Mutational analysis of a nanobody against a Ferrimonas Hpt domain-containing protein

Target, an Hpt domain-containing protein from Ferrimonas: MAVILNETCIDNLAADAGEDLLGELITVFIDEMEHRQEQVREANVMGQYQELAHSIKGSALTFGADALAEIAKEIEHRSKDQDQEVTAKLPELELCLKQTREQYQNYLNKLP

Starting nanobody, numbered sequentially along the chain: QVQLVESGGGLVQAGGSLRLSCAASGITSSIIIMGWYRQAPGKERELVAGISITSDKTYYADSVKGRFTISRDNAKNTVYLQMNSLKPEDTAVYYCAAIDLDGPYKFYWGQGTQVTVSS

Co-folded model of the target and the binder:
């Protein structure tokens, strides 16, 4: 099963950017995922699902949110294929967004 | 294509000041942080100062806090590093960098500018 927070990815990001910047990067990611969750709730056409899923997947890969990246990838793919069953996957995406934001907020809170 | 060009380095006596500039072109909306890194001979590159493009929050390494100031001018797509009270240990090549979150994250780096602080 894909993890919600891949600590190796976060460690690499901190090493590359500098430890003093990691908190701001995680804050940006959490805020983006909160905004995306609102957009998912408002979306009602395949083009919106595809665009949102593409954006969520990109950010999730960057920050090591592997579980979120997997579900976003599936939704993007189904939306491209006009698969109307994608709407049944949207509640799973919203739950994963919530779980991801919570885990990353917990991680942020533990930073020195 | 993001391109970063540093200027303003040079030789200065301890206690002096320098102002580094980083002219940026090709900046996209996915760039979230710009900053200055430095590398002294035989040492690893280290963050000196950063600025969030989205919030304007600034970040400094402990070794430069209170002496260095990062700022930016959006009209000119330029980021500055004002370096005051310079010490010989500030001697390094200083690099401008931009962090892009489009897909897997990427760093864009300038060519570097030498700063040498003599006693």
């Amino acid at each position: 099963m894909a993890v919600i927070l891949n600590e190796t990815c976060i460690d690499n990001l901190a090493a590359d950017a500098g430890e003093d910047l990691l908190g701001e990067l995680i804050t940006v990611f959490i805020d983006e995922m909160e905004h995306r969750q609102e957009q998912v709730r408002e979306a009602n056409v395949m083009g919106q699902y595809q665009e949102l899923a593409h954006s969520i997947k990109g950010s999730a890969l960057t920050f090591g949110a592997d579980a979120l990246a997997e579900i976003a990838k599936e939704i993007e793919h189904r939306s491209k294929d006009q698969d109307q069953e994608v709407t049944a996957k949207l509640p799973e995406l919203e739950l994963c967004l919530k779980q991801t934001r919570e885990q990353y907020q917990n991680y942020l809170n533990k930073l020195p | 294509q993001v391109q970063l060009v540093e200027s303003g380095g040079g030789l200065v006596q301890a206690g002096g000041s320098l102002r580094l500039s980083c002219a940026a072109s090709g900046i996209t909306s996915s760039i979230i942080i710009m900053g200055w890194y430095r590398q002294a001979p035989g040492k690893e590159r280290e963050l000196v100062a950063g600025i969030s493009i989205t919030s304007d929050k600034t970040y400094y390494a402990d070794s430069v806090k209170g002496r260095f100031t990062i700022s930016r001018d959006n009209a000119k797509n330029t980021v500055y590093l004002q370096m005051n009270s310079l010490k010989p240990e500030d001697t390094a090549v200083y690099y401008c960098a931009a962090i892009d979150l489009d897909g897997p994250y990427k760093f864009y780096w300038g060519q570097g500018t030498q700063v040498t602080v003599s006693s």

No binding measurements entered this work; all structures and effects were predicted.

The first variant carried G103R in the binder's CDR3, where glycine only grazed target G58 and T62. Against the starting design, which served as the baseline, predicted binding was a tie, and the mutation was not kept. The arginine formed a salt bridge with target E32 and hydrogen bonds to target S59 and the S55 backbone. Its proximity to the positively charged target R36 may have offset these gains.

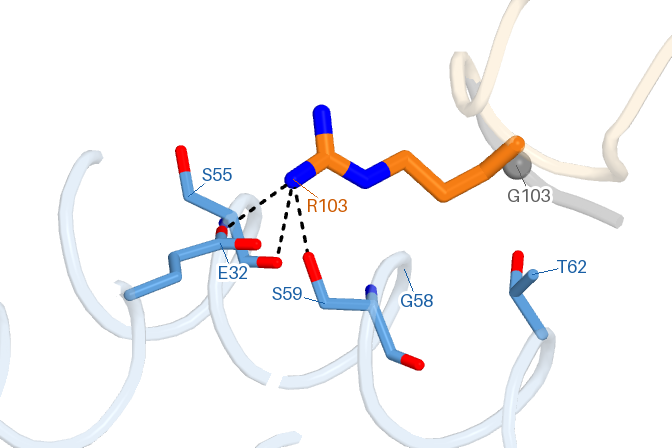
G103R near target E32, S55, G58, S59 and T62, with the old side chain gray, the new one orange and target residues blue. In every panel, a dashed line is a polar contact in that particular model; a bond that most other predictions lack is treated as absent in the text.

G103E placed an acid at the same lightly engaged position. It was predicted to be neutral for binding, and glycine stayed. The glutamate lay against target G58 and L61. With neither charge helping, the position appeared tolerant but unrewarding.

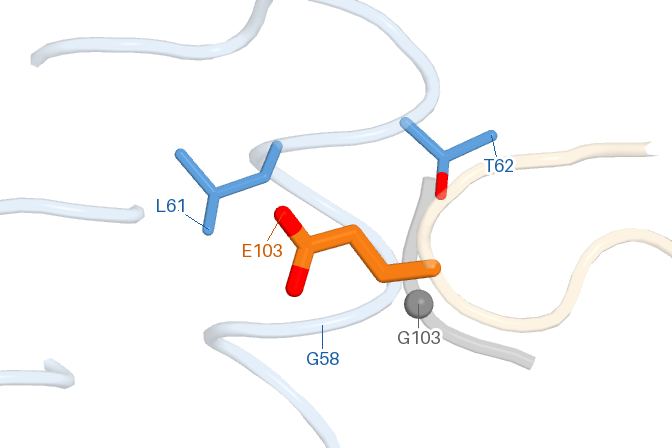
G103E with target G58, L61 and T62.

I99K changed a CDR3 isoleucine in marginal contact with target A17 and L21. Interaction with the target was predicted to be disfavored, and I99 remained. No reliable pose emerged, but a charge probably suited these nonpolar neighbors poorly.

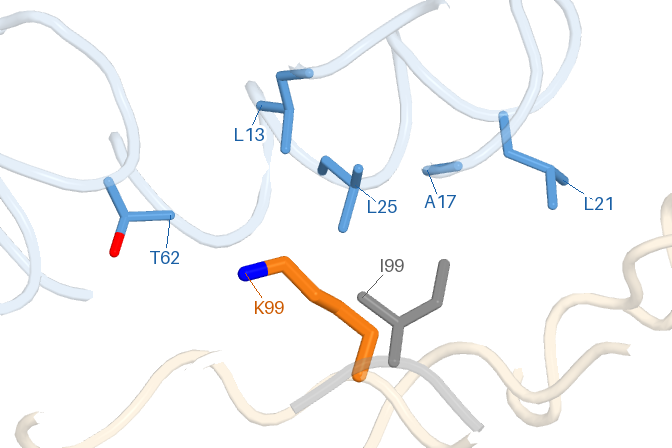
I99K with target L13, A17, L21, L25 and T62.

F107I replaced a CDR3 ring resting on target D16 and A17. Bearing this mutation, the binder was predicted to bind more strongly, and it became the baseline. Isoleucine touched the same two residues, so the contacts did not explain the gain; a smaller hydrophobic group may simply have fitted better.

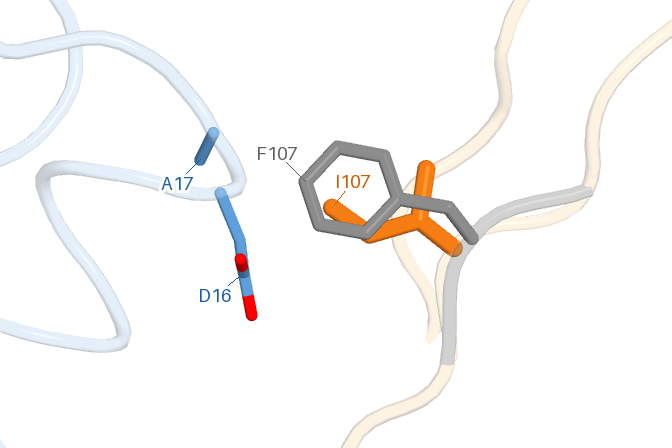
F107I with target D16 and A17.

Y59R altered a CDR2 tyrosine that packed against target L21 and E24 and hydrogen-bonded to E24. With it in place, the binder was predicted to fall far below the baseline, and the mutation was dropped. The complex could not be modelled with confidence. Despite the acid nearby, arginine was probably a poor substitute for a flat ring against the leucine.

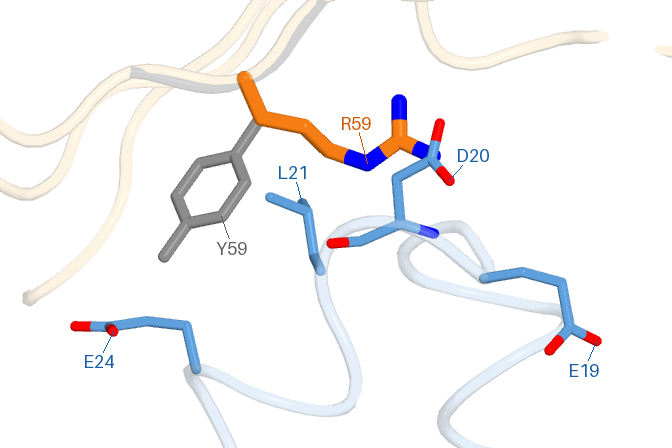
Y59R laid onto the earlier design's pose, with target E19, D20, L21 and E24.

P104A removed a CDR3 proline that brushed target G58 and T62. In the prediction, this variant bound much more strongly than the baseline and replaced it. The alanine made no steady contact, but binder L47 gained packing on target G18, and binder Y59 on target D20. Releasing proline's backbone constraint may have let the loop, and with it the binder, settle better.

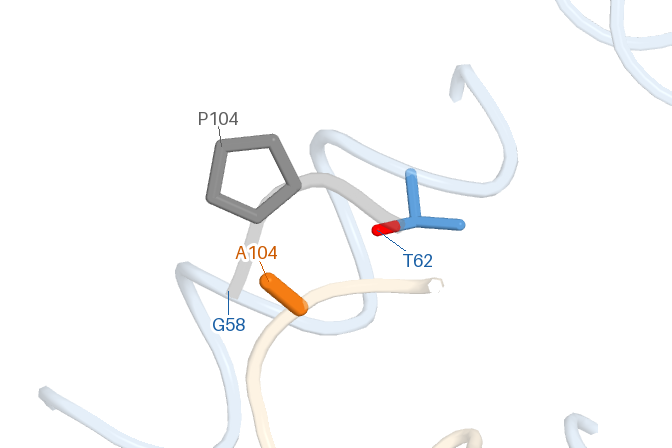
P104A with target G58 and T62.

L101R was introduced into the F107I/P104A baseline, whose CDR3 leucine touched target V28 and F63. The predicted comparison gave a large advantage to the variant, which was carried forward. Arginine kept the V28 contact and reached target E32, plausibly suiting a site where nonpolar surface met an acid, although no salt bridge was seen. Binder I99 gained target L25, and binder A104 gained packing on target G58 and a backbone hydrogen bond to T62. Binder Y105 left target L13 and lost its hydrogen bond to D16, while binder Y59 left target D20. The benefit may therefore have come partly from a rearranged CDR3.

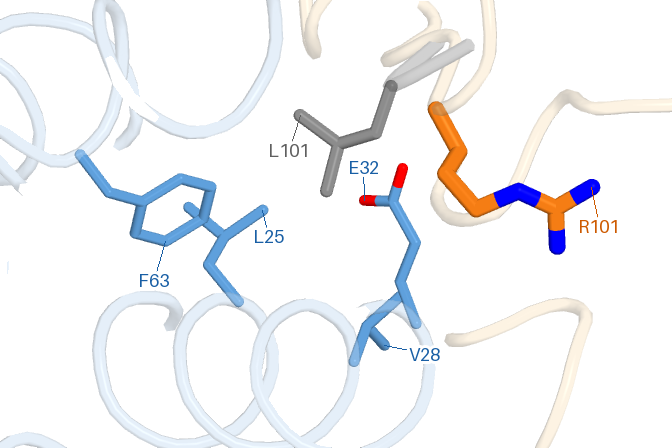
L101R with target L25, V28, E32 and F63.

I107T put a polar residue where isoleucine covered target D16 and A17. It was predicted to be unfavorable for binding and was discarded. Threonine held no steady contact, and the hydrogen bond from binder framework Y37 shifted from the backbone of target A17 to that of D16. The site appeared to prefer a medium-sized hydrophobic group.

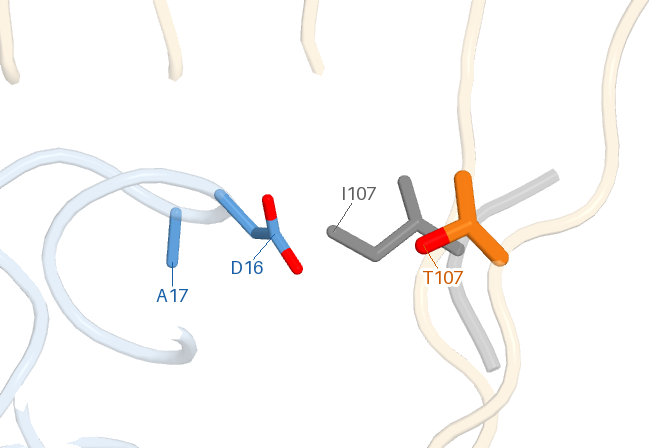
I107T with target D16 and A17.

Y105E changed a CDR3 tyrosine that by then lay against target V28, F29, S59 and F63 and hydrogen-bonded to E32. The modelled interaction was strongly disfavored, so tyrosine stayed. Glutamate found no stable partner, and binder A104 lost its contacts, although binder R101 formed a salt bridge with target E32. An acid was probably ill suited to a largely nonpolar patch bordered by another acid.

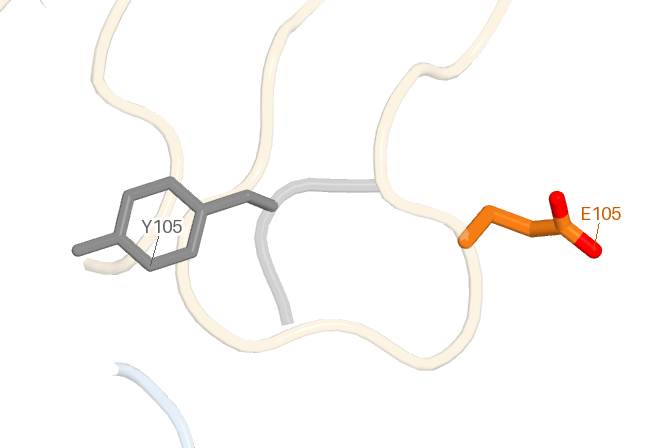
Y105E, with the old binder laid onto the new pose and no target residue close enough to draw.

I99A shortened the side chain now packed against target L25. Bearing it, the binder was predicted to bind far less strongly, and the baseline stood. Alanine scarcely reached L25, suggesting that the position needed hydrophobic bulk as well as an absence of charge.

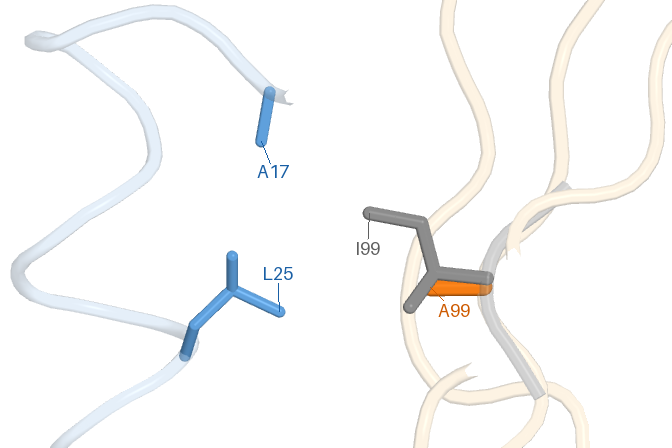
I99A with target A17 and L25.

S52W enlarged a CDR2 serine that touched and hydrogen-bonded to target E24. With tryptophan in place, the binder was expected to underperform the baseline by a wide margin, and serine was retained. The ring still touched E24, but the hydrogen bond vanished, as did the contact of binder CDR1 residue I33 with that glutamate. A salt bridge from binder K57 to target E24 apparently could not offset the lost bond and probable crowding.

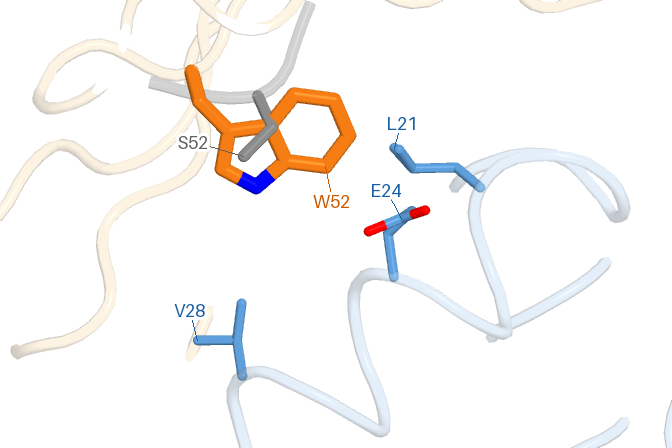
S52W with target L21, E24 and V28.

I99E placed an acid at the binder position that contacted target L25. This variant was predicted to bind much less strongly than the baseline and was set aside. It gave no dependable pose. As with lysine, the likely cost was a charge against a hydrophobic surface.

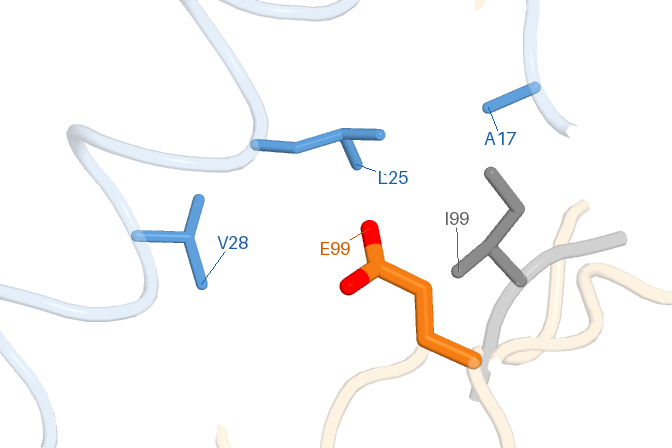
I99E with target A17, L25 and V28.

Y59F removed the hydroxyl from the ring that lay on target L21 and hydrogen-bonded to E24. Predicted binding was level with the baseline, which was unchanged. Phenylalanine lost the hydrogen bond but packed against target D20, L21 and E24. Together with Y59R, this suggested that the ring mattered more than the hydroxyl.

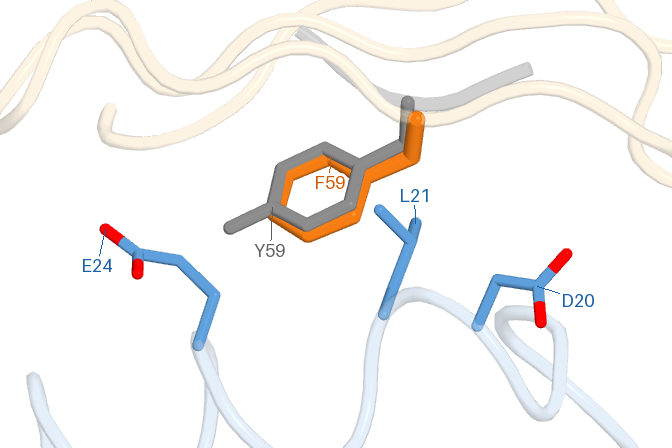
Y59F with target D20, L21 and E24.

A104L enlarged the residue that sat on target G58 and bonded through its backbone to T62. It was computed to be unfavorable for binding, and alanine was kept. Leucine preserved both contacts, while neighboring binder Y105 traded target S59 for T62. The extra bulk may have nudged the tyrosine from its preferred seat.

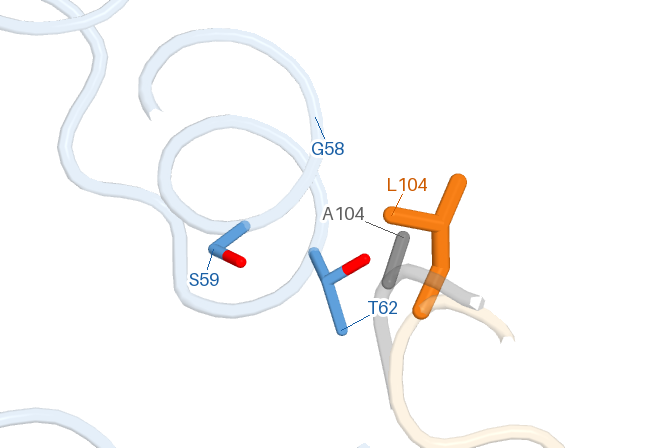
A104L with target G58, S59 and T62.

Y105A removed the ring spanning target V28, F29, S59 and F63, along with its hydrogen bond to E32. Interaction was predicted to be heavily disfavored, and the variant was not adopted. Alanine only skimmed target T62. New backbone hydrogen bonds from binder R101 and D102 to target T62, and a salt bridge from R101 to target E32, apparently could not replace the tyrosine.

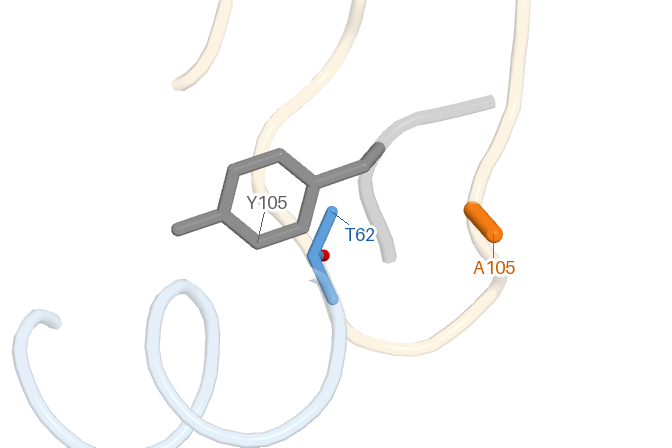
Y105A, with the old binder laid onto the new pose and target T62 drawn.

Y105M offered the same target patch a flexible hydrophobic chain in place of the ring. Bearing methionine, the binder was predicted to bind much more weakly, and tyrosine again remained. Methionine touched only target T62 and F63, binder R101 lost target E32, and binder A104 lost both its contacts. Hydrophobicity alone therefore seemed insufficient.

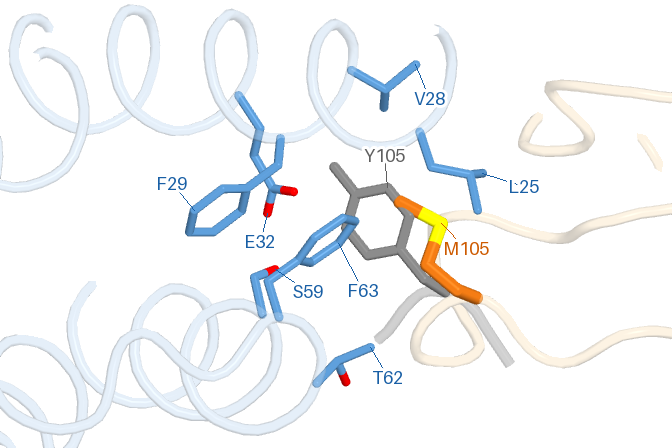
Y105M with target L25, V28, F29, E32, S59, T62 and F63.

S52D changed the serine hydrogen-bonded to target E24. With aspartate in place, the binder was predicted to trail the baseline, which was retained. The side chain still touched E24 but lost the bond and brought two negative charges together. Both mutations here pointed to a need for a small, neutral hydrogen-bond donor.

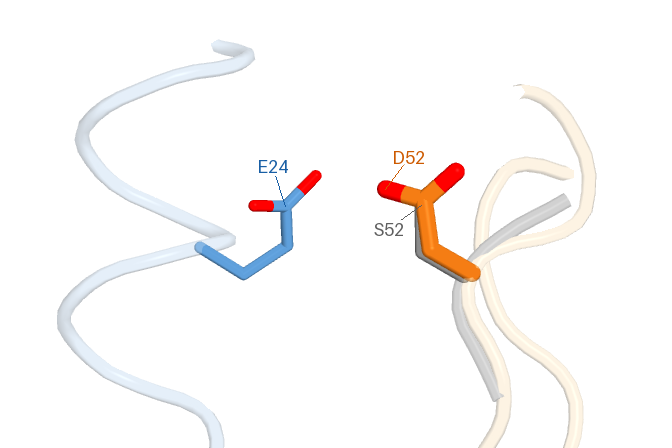
S52D with target E24.

T54D altered another CDR2 residue hydrogen-bonded to target E24. This variant was predicted to bind about as strongly as the baseline and was not taken up. Aspartate made no lasting contact, suggesting that the bond was dispensable and that this position, unlike binder position 52, could keep an acid away from the glutamate.

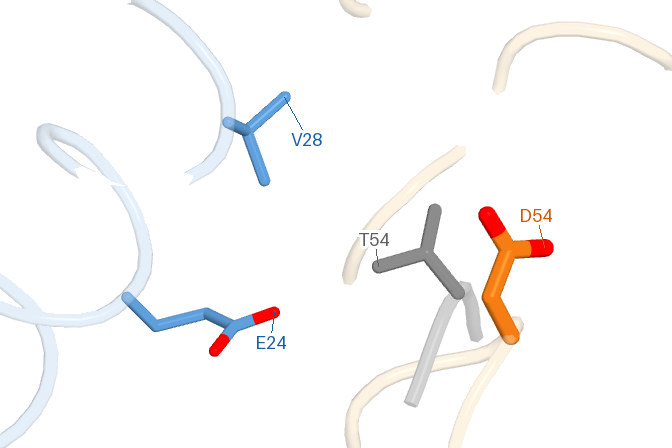
T54D with target E24 and V28.

Y105T put a short polar residue in place of the tyrosine covering target V28, F29, S59 and F63. The predicted advantage lay heavily with the baseline, which stood. Threonine had no persistent contact, and binder A104 again lost target G58 and T62. The salt bridge between binder R101 and target E32 reappeared but, as before, seemed unable to compensate for the missing tyrosine.

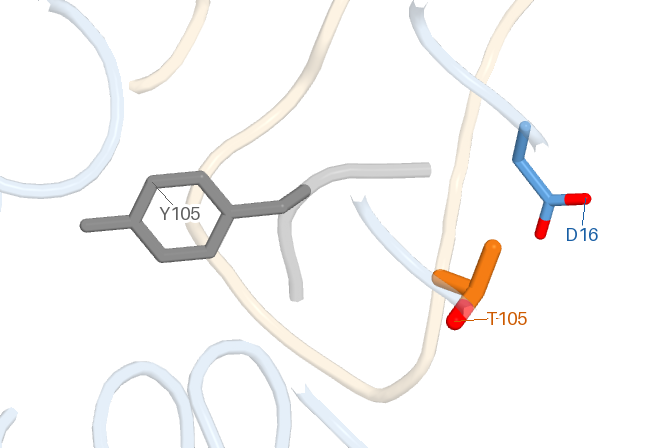
Y105T, with the old binder laid onto the new pose and target D16 drawn.

The best design was L101R/P104A/F107I, which had a confidently modelled interface and was predicted to bind far better than the starting nanobody.

Its sequence was: QVQLVESGGGLVQAGGSLRLSCAASGITSSIIIMGWYRQAPGKERELVAGISITSDKTYYADSVKGRFTISRDNAKNTVYLQMNSLKPEDTAVYYCAAIDRDGAYKIYWGQGTQVTVSS

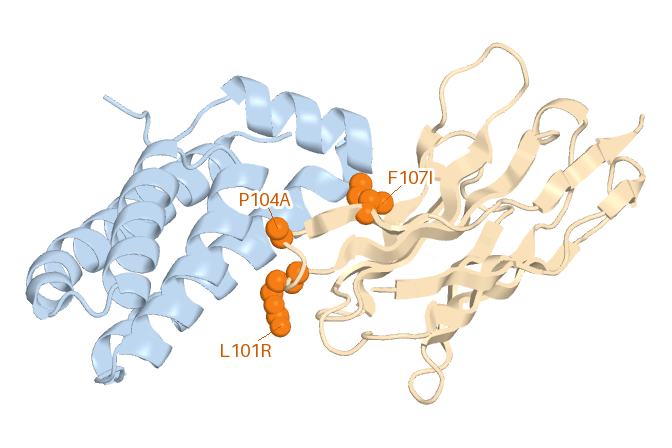
The final complex, with the target pale blue, the binder pale orange and the side chains that differ from the start as orange spheres.

Overall, the predictions favored hydrophobic coverage of the target's helical surface with a few well-placed polar groups. In CDR3, they favored tyrosine at 105 across target V28, F29 and F63 with a hydrogen bond to E32, isoleucine at 99 against target L25, and arginine at 101 beside target V28 and E32. A small, non-proline residue was preferred at binder position 104, and a medium-sized hydrophobic one at 107 over target D16 and A17. In CDR2, they favored serine at 52 for target E24 and an aromatic ring at 59 against target L21. Binder I32, I33, Y37 and L47 completed the interface but were not varied, while positions 54 and 103 tolerated the charges tried without benefit. The changes to avoid were charge or truncation at binder position 99, bulk or an acid at 52, bulk at 104, a small polar group at 107, and loss of the ring at 59 or 105.